Student: The site on small ribosomal subunit protein bS16 from Spirochaetota has a helix arginine that meets both acidic and basic side chains of our 76-residue minibinder.

The target sequence is: MVKIRLKRFGTKKRPYYRIVVAESRNPRDGRVLDEVGLYHPIEKDPEKQIVVKEEQVREWLKRGAQPSETVKRLLNKKNITVK

The starting binder is: GGPPLSPVDVAITFLEEVEDNGLRLPGATDADKDRFVDEAAKLKTADELLAAYRKYFPNAGAATRRLFMRLDRRVQ

Folding the sequences together gives this model.
């Protein structure tokens, strides 16, 4: 199963996540199939907090990739609606 | 293990691991989870984050609480 999930990069002072596509059997720290966005949880500017490659995300969703609940919430904030 | 985490890192990691381990957050809406993360982004201590956890997830069971406490110990 292919999942869309968060992968942590960043530091304690500046948390930073990549929105990644990976096989569910792979470790969270393992190889990713694609990187489709960025999430900066402490960023105050909404346009910088969540950055998504919308076309790539939609293509992965069409192919059956399953976003985590947190990724779903981020995508919905960017008007990429996921049930 | 691993390096120290900010409260917001713990909040995000906790929500991801709840899902990955099939754990439950009874009664918690998407809005509750978003508010938990937003509040955690303003916090500095494990005790503050524990208070936020109890506020947003009062019906969470023992297994979910154990997961949270394991992560909360990493707040520096």
């Amino acid at each position: 199963m292919v999942k869309i999930r968060l992968k942590r990069f960043g530091t304690k002072k500046r948390p930073y996540y990549r929105i990644v596509v990976a096989e569910s059997r792979n470790p969270r720290d393992g190889r990713v199939l694609d990187e489709v966005g960025l999430y900066h949880p402490i960023e105050k500017d909404p346009e910088k907090q969540i950055v998504v490659k919308e076309e790539q995300v939609r293509e992965w969703l069409k192919r059956g990739a399953q976003p985590s609940e947190t990724v779903k919430r981020l995508l919905n904030k960017k008007n990429i609606t996921v049930k | 293990g691993g390096p120290p985490l900010s409260p917001v890192d713990v909040a995000i990691t906790f929500l991801e691991e709840v899902e990955d381990n099939g754990l439950r957050l009874p009664g918690a809406t998407d809005a509750d989870k978003d508010r938990f993360v937003d509040e955690a982004a303003k916090l500095k201590t494990a005790d503050e984050l524990l208070a936020a956890y109890r506020k947003y997830f009062p019906n969470a069971g023992a297994a979910t609480r154990r997961l949270f406490m394991r992560l909360d110990r990493r707040v520096q």

Tutor: That arginine is R73, and it faces binder helix 2. Binder helix 1 runs from target R8, P15, Y17 and P41 to S68 and E69. All structures and outcomes here are computed, and none has been measured.

Student: What does I12K/A41K do to the binder?

Tutor: I12 rests on target Y17 and P41, while A41 grazes target P41 and I42. The mutant scores far below the starting design and has no reliable placement. A charged lysine probably suits this nonpolar patch poorly, though either mutation could be responsible.

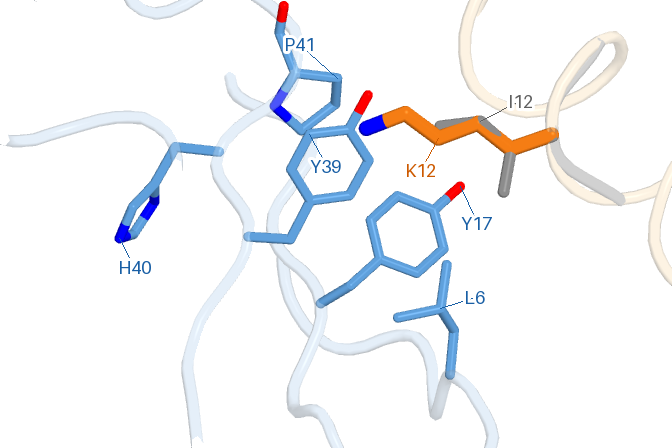
I12K laid onto the earlier pose near target Y17 and P41, with the old side chain gray, the new one orange and target residues blue. Only one of the repeated predictions is pictured each time, with dashes for its possible hydrogen bonds; only those that persist from model to model count as bonds in the text.

Student: What about E16Q?

Tutor: E16 hydrogen-bonds to target S68. Predicted binding is about unchanged, so the start remains the working design. Q16 only brushes target L6, S68 and T70. Elsewhere, binder K33 gains packing on target E69, and binder D20 loses its salt bridge to target K3. The charge at 16 seems dispensable.

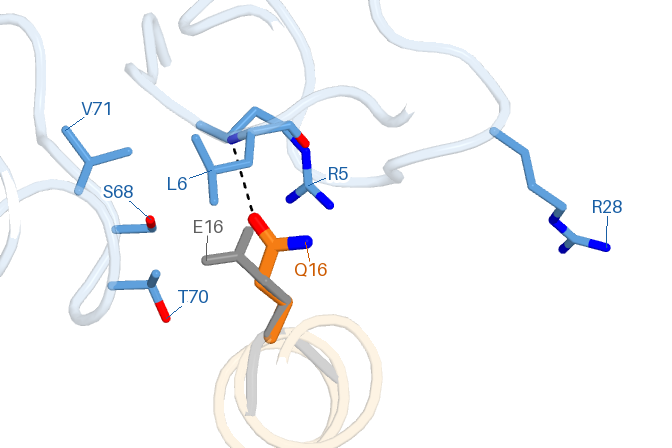
E16Q near target L6, S68 and T70.

Student: And L5E/E16W?

Tutor: L5 lies against target R8, and E16 has its bond to target S68. The predicted effect is strongly negative, leaving no dependable pose. Tryptophan may crowd the site, or the loss of leucine's packing may matter.

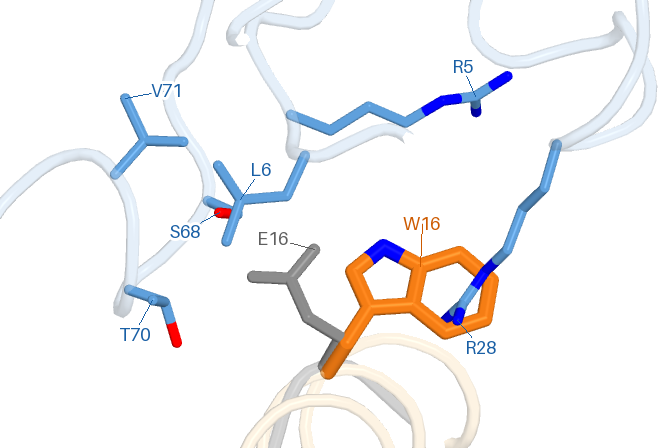
E16W laid onto the earlier pose near target L6, S68 and T70.

Student: How does P4T/K33A fare?

Tutor: P4 skims target K12. K33 forms a salt bridge with target E69 and leans on target R73, despite their like charges. This mutant scores below the working design. T4 grazes target R8 and K12, while A33 still touches R73 but cannot pair with E69. That lost bridge is a plausible cause, though P4T may contribute.

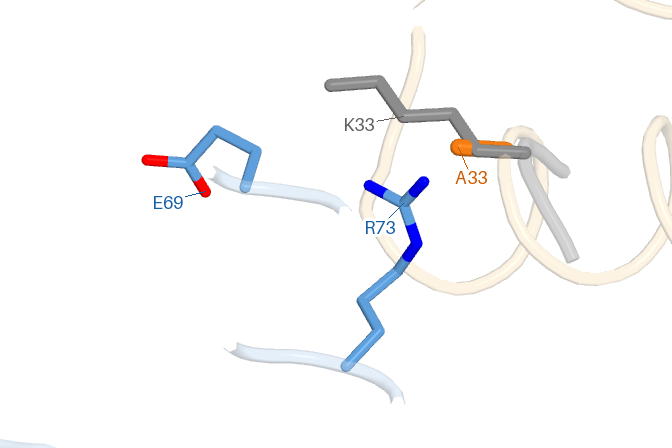
K33A beside target E69 and R73.

Student: What happens with D9E?

Tutor: D9 sits against target R8 and P15, with a salt bridge to R8 and a hydrogen bond to target Y17. Predicted binding is stronger, and this becomes the working design. E9 keeps the packing and the bridge but drops the Y17 bond. Binder A41 now settles on target I42, and binder V8 leaves P15. The longer acid may reach R8 while letting the helices sit more comfortably.

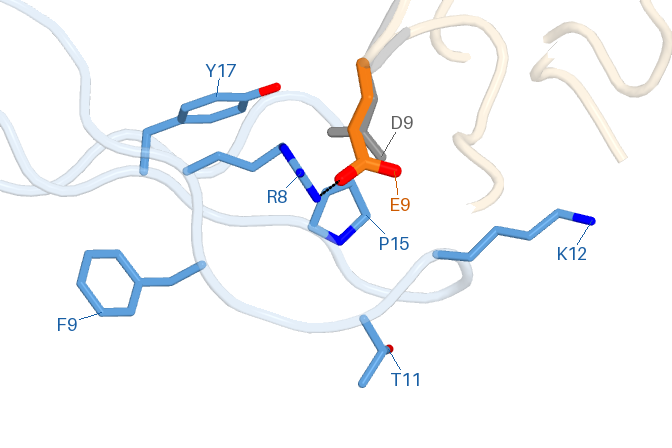
D9E among target R8, P15 and Y17.

Student: What of Y53F/D72L?

Tutor: Y53 in helix 3 and D72 in helix 4 make no lasting contact with the target. The pair scores above the working design, so both are carried forward. Neither new residue makes steady contact either, so the interface offers no explanation. More hydrophobic side chains might help the binder's own fold.

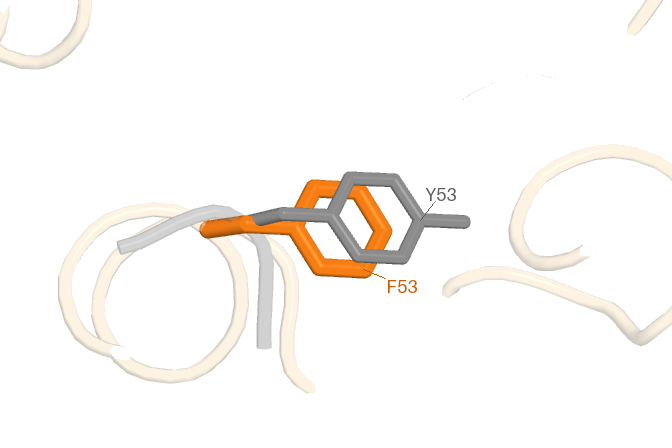
Y53F, with no target residue close enough to draw.

Student: Where does I12L/D34H land?

Tutor: I12 covers target Y17 and P41. D34 lies against target R73 and K77 and forms a salt bridge with R73. Predicted binding is much weaker, and the binder's position becomes uncertain. Histidine gives up the negative charge and leucine changes the packing shape, but their effects cannot be separated.

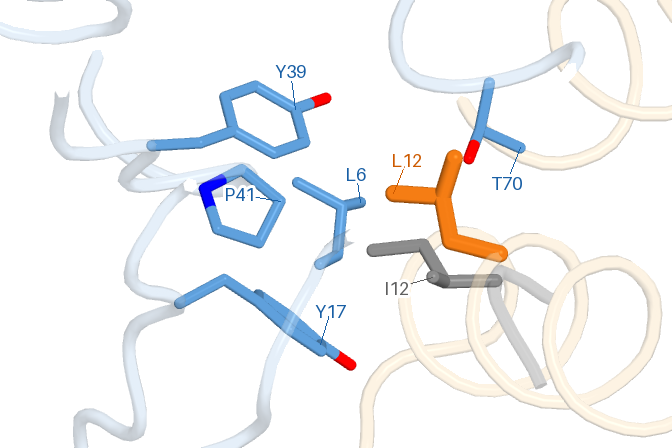
I12L near target L6, Y17 and P41.

Student: What does K33E do?

Tutor: K33 pairs with target E69, close to target R73. The predicted effect is sharply negative, with no trustworthy complex. Glutamate might seem to suit R73, but it removes the bridge and would put an acid beside E69. Repulsion there is plausible, though charge need not be the whole story.

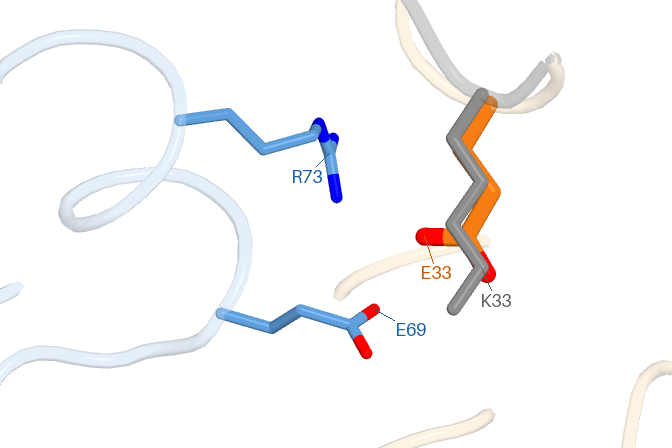
K33E laid onto the earlier pose beside target E69 and R73.

Student: How about E16Y/A41I?

Tutor: In the working design, E16 only brushes target L6 and T70, and A41 rests on target I42. The mutant scores far below it and finds no settled pose. Both replacements add bulk, so crowding at either position could be the cause.

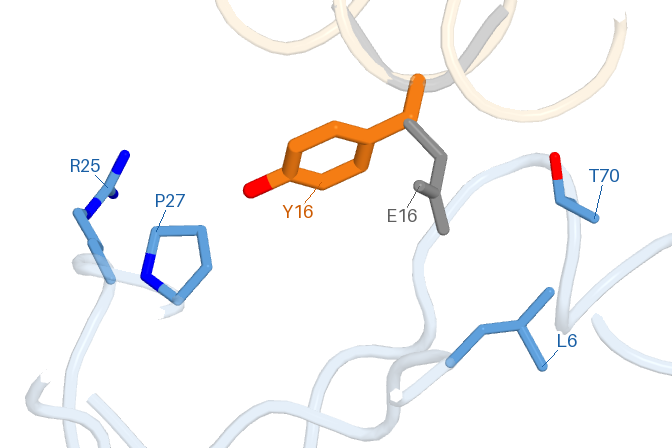
E16Y laid onto the earlier pose near target L6 and T70.

Student: And D34A?

Tutor: D34 is the acid lying against target R73 and K77. Predicted binding is far weaker, with no reliable docking. This lone mutation removes the carboxylate facing those basic side chains, which suggests that the bridge to R73 is an anchor.

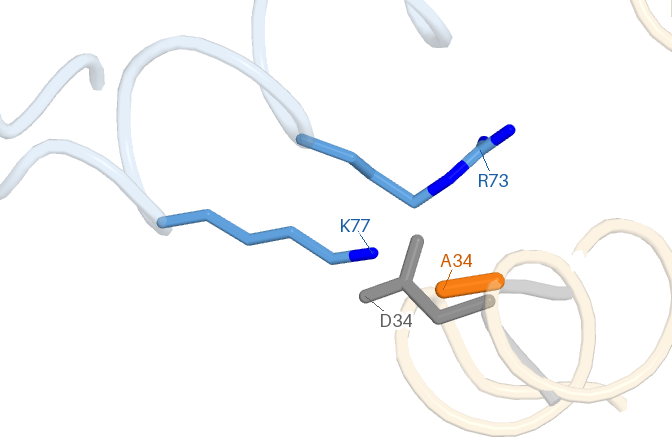
D34A laid onto the earlier pose beside target R73 and K77.

Student: What comes of E19Y/D30Y?

Tutor: E19 nestles against target S68 and E69 and hydrogen-bonds to the E69 backbone, while D30 touches target R73. The predicted effect is heavily negative, and the arrangement is left uncertain. The rings may fit poorly on this polar surface, or the lost acids may matter.

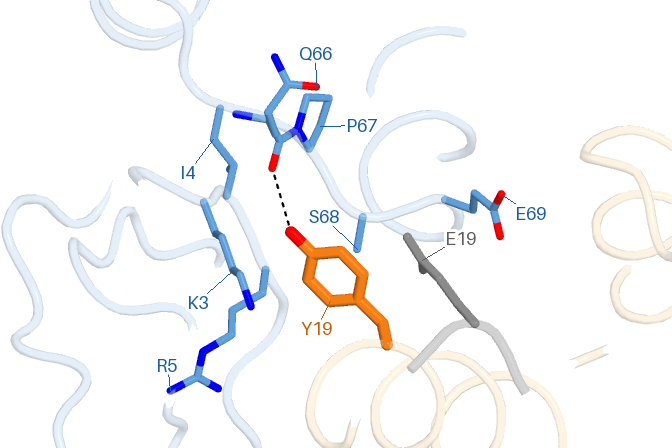
E19Y near target K3, S68 and E69.

Student: What about G2P/E16D?

Tutor: G2 has no steady target contact, and E16 lightly touches target L6 and T70. The predicted effect is positive, and both mutations join the working design. P2 still makes no steady contact, while D16 hydrogen-bonds to target T70. The shorter acid may suit that hydroxyl, but proline could also help by stiffening the binder's opening loop.

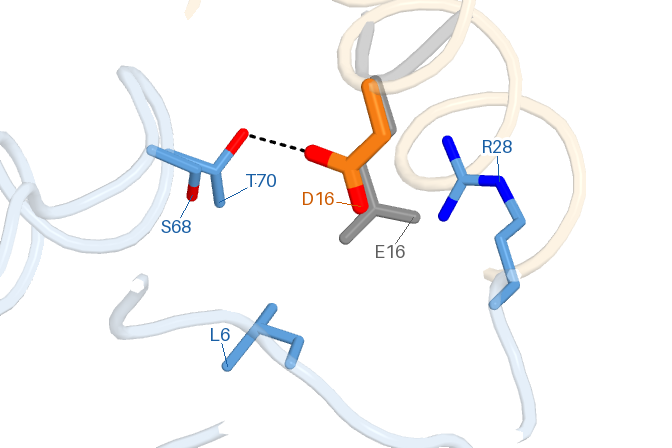
E16D near target L6, S68 and T70.

Student: How does D20N/R74Y turn out?

Tutor: D20 now just grazes target K3, and binder R74 sits near the like-charged target R8. The mutant scores far below the working design, without a credible pose. Such marginal contacts do not explain the drop, especially as removing R74 should ease repulsion.

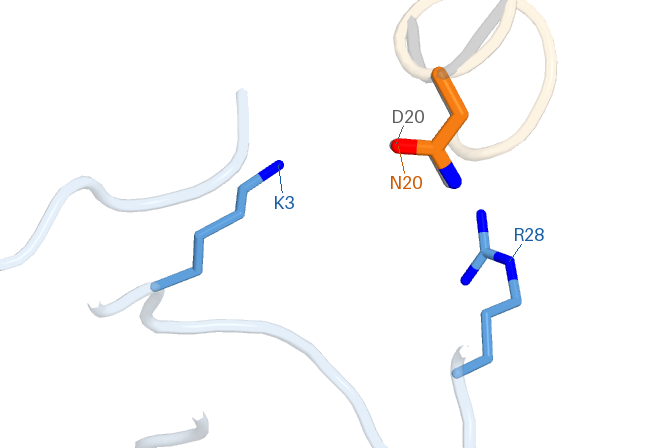
D20N laid onto the earlier pose near target K3 and R28.

Student: What does D34Q do?

Tutor: D34 supplies the salt bridge to target R73 and touches target K77. Predicted binding is much weaker, with no secure placement. Glutamine can hydrogen-bond but is neutral and longer, so polarity alone apparently cannot replace aspartate.

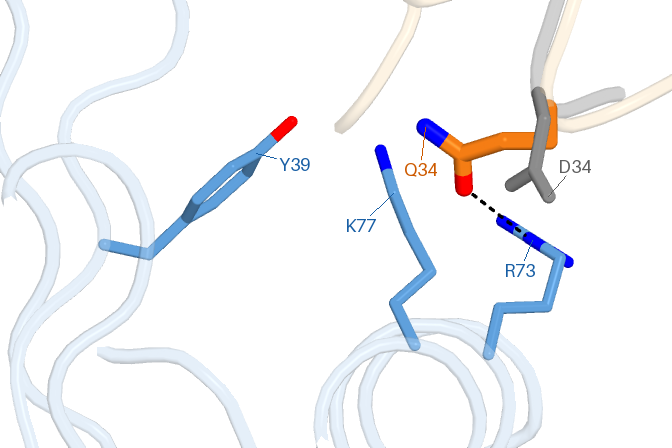
D34Q near target Y39, R73 and K77.

Student: And D34F/A41R?

Tutor: D34 meets target R73 and K77, and A41 meets target I42. The predicted effect is strongly negative, and no convincing complex emerges. Losing the aspartate could suffice, as the single mutations suggest, so this says little about arginine at 41.

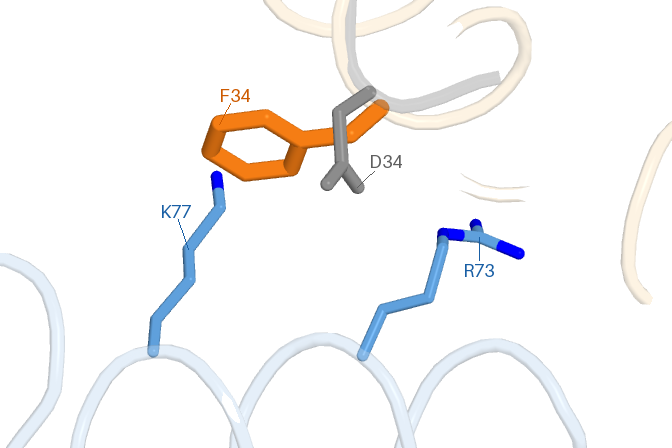
D34F laid onto the earlier pose beside target R73 and K77.

Student: What happens with D16Y/D34E?

Tutor: D16 hydrogen-bonds to target T70, and D34 pairs with target R73. This mutant scores far below the working design and lacks a dependable pose. Glutamate keeps the charge at 34, so length may matter there. But tyrosine at 16 also appeared in an earlier large drop and could be the cause.

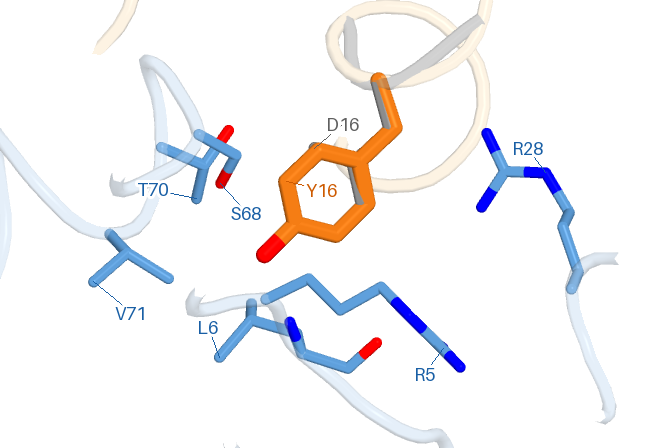
D16Y laid onto the earlier pose near target L6, S68 and T70.

Student: How does K33R fare?

Tutor: K33 bridges to target E69 while lying against target R73. Predicted binding is far weaker, with no well-defined placement. Positive charge is evidently not enough. Arginine's broad guanidinium group may fit badly beside R73, where the slimmer lysine can reach E69.

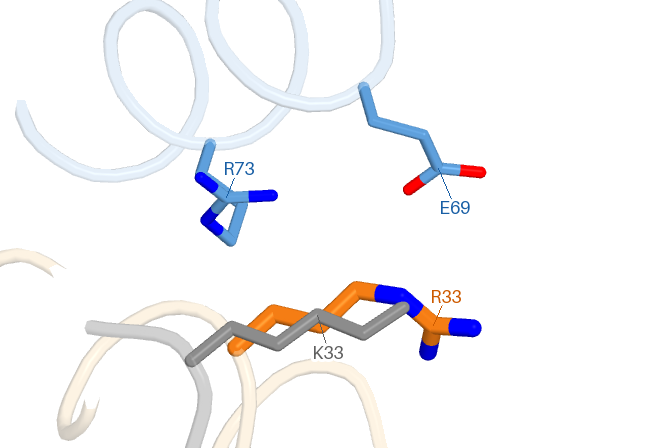
K33R beside target E69 and R73.

Student: What about S6R?

Tutor: S6 rests against target K12. The mutant scores below the working design. R6 hydrogen-bonds to the backbone of target K12 and K13 and packs against both, as well as target P15. Placing a positive charge by these lysines may cost more than the added contacts return.

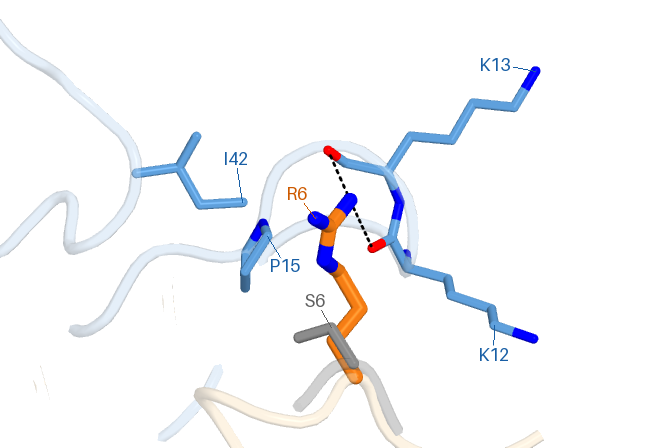
S6R near target K12, K13 and P15.

Student: Which design comes out best overall?

Tutor: The one carrying G2P/D9E/E16D/Y53F/D72L. It scores far above the start, and its interface is predicted with confidence.

Its sequence is: GPPPLSPVEVAITFLDEVEDNGLRLPGATDADKDRFVDEAAKLKTADELLAAFRKYFPNAGAATRRLFMRLLRRVQ

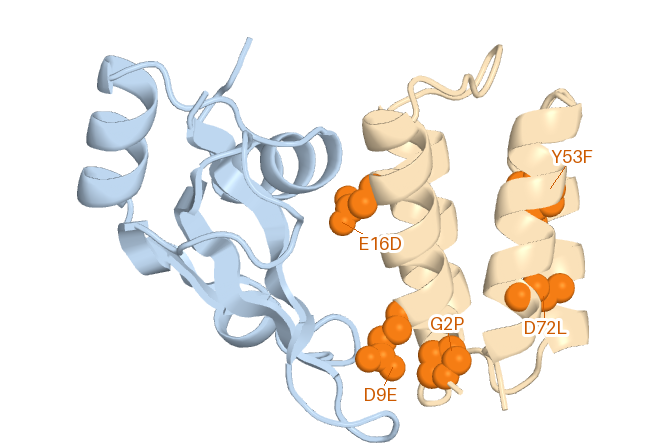
The final complex, with the target pale blue, the binder pale orange and side chains that differ from the start as orange spheres.

Student: So what does this target want from a binder?

Tutor: The predictions favor matched charges on the target helix: aspartate at binder 34 against target R73 and K77, and lysine at binder 33 for target E69. They also favor glutamate over aspartate at binder 9, facing target R8. Single mutations support all three choices.

The rest is less certain, because it comes from paired mutations. The best design has isoleucine at 12 on target Y17 and P41, a small alanine at 41 on target I42, and a short acid at 16 for target T70. Binder E19 reaches the target E69 backbone, and binder D30 lies on R73. Away from the interface, it carries P2, F53 and L72.

The predictions argue against removing the aspartate at 34, replacing the lysine at 33 even with arginine, or putting arginine at 6 beside the target's lysines. More tentatively, they disfavor aromatic rings at 16, larger side chains at 41 and a charge at 12.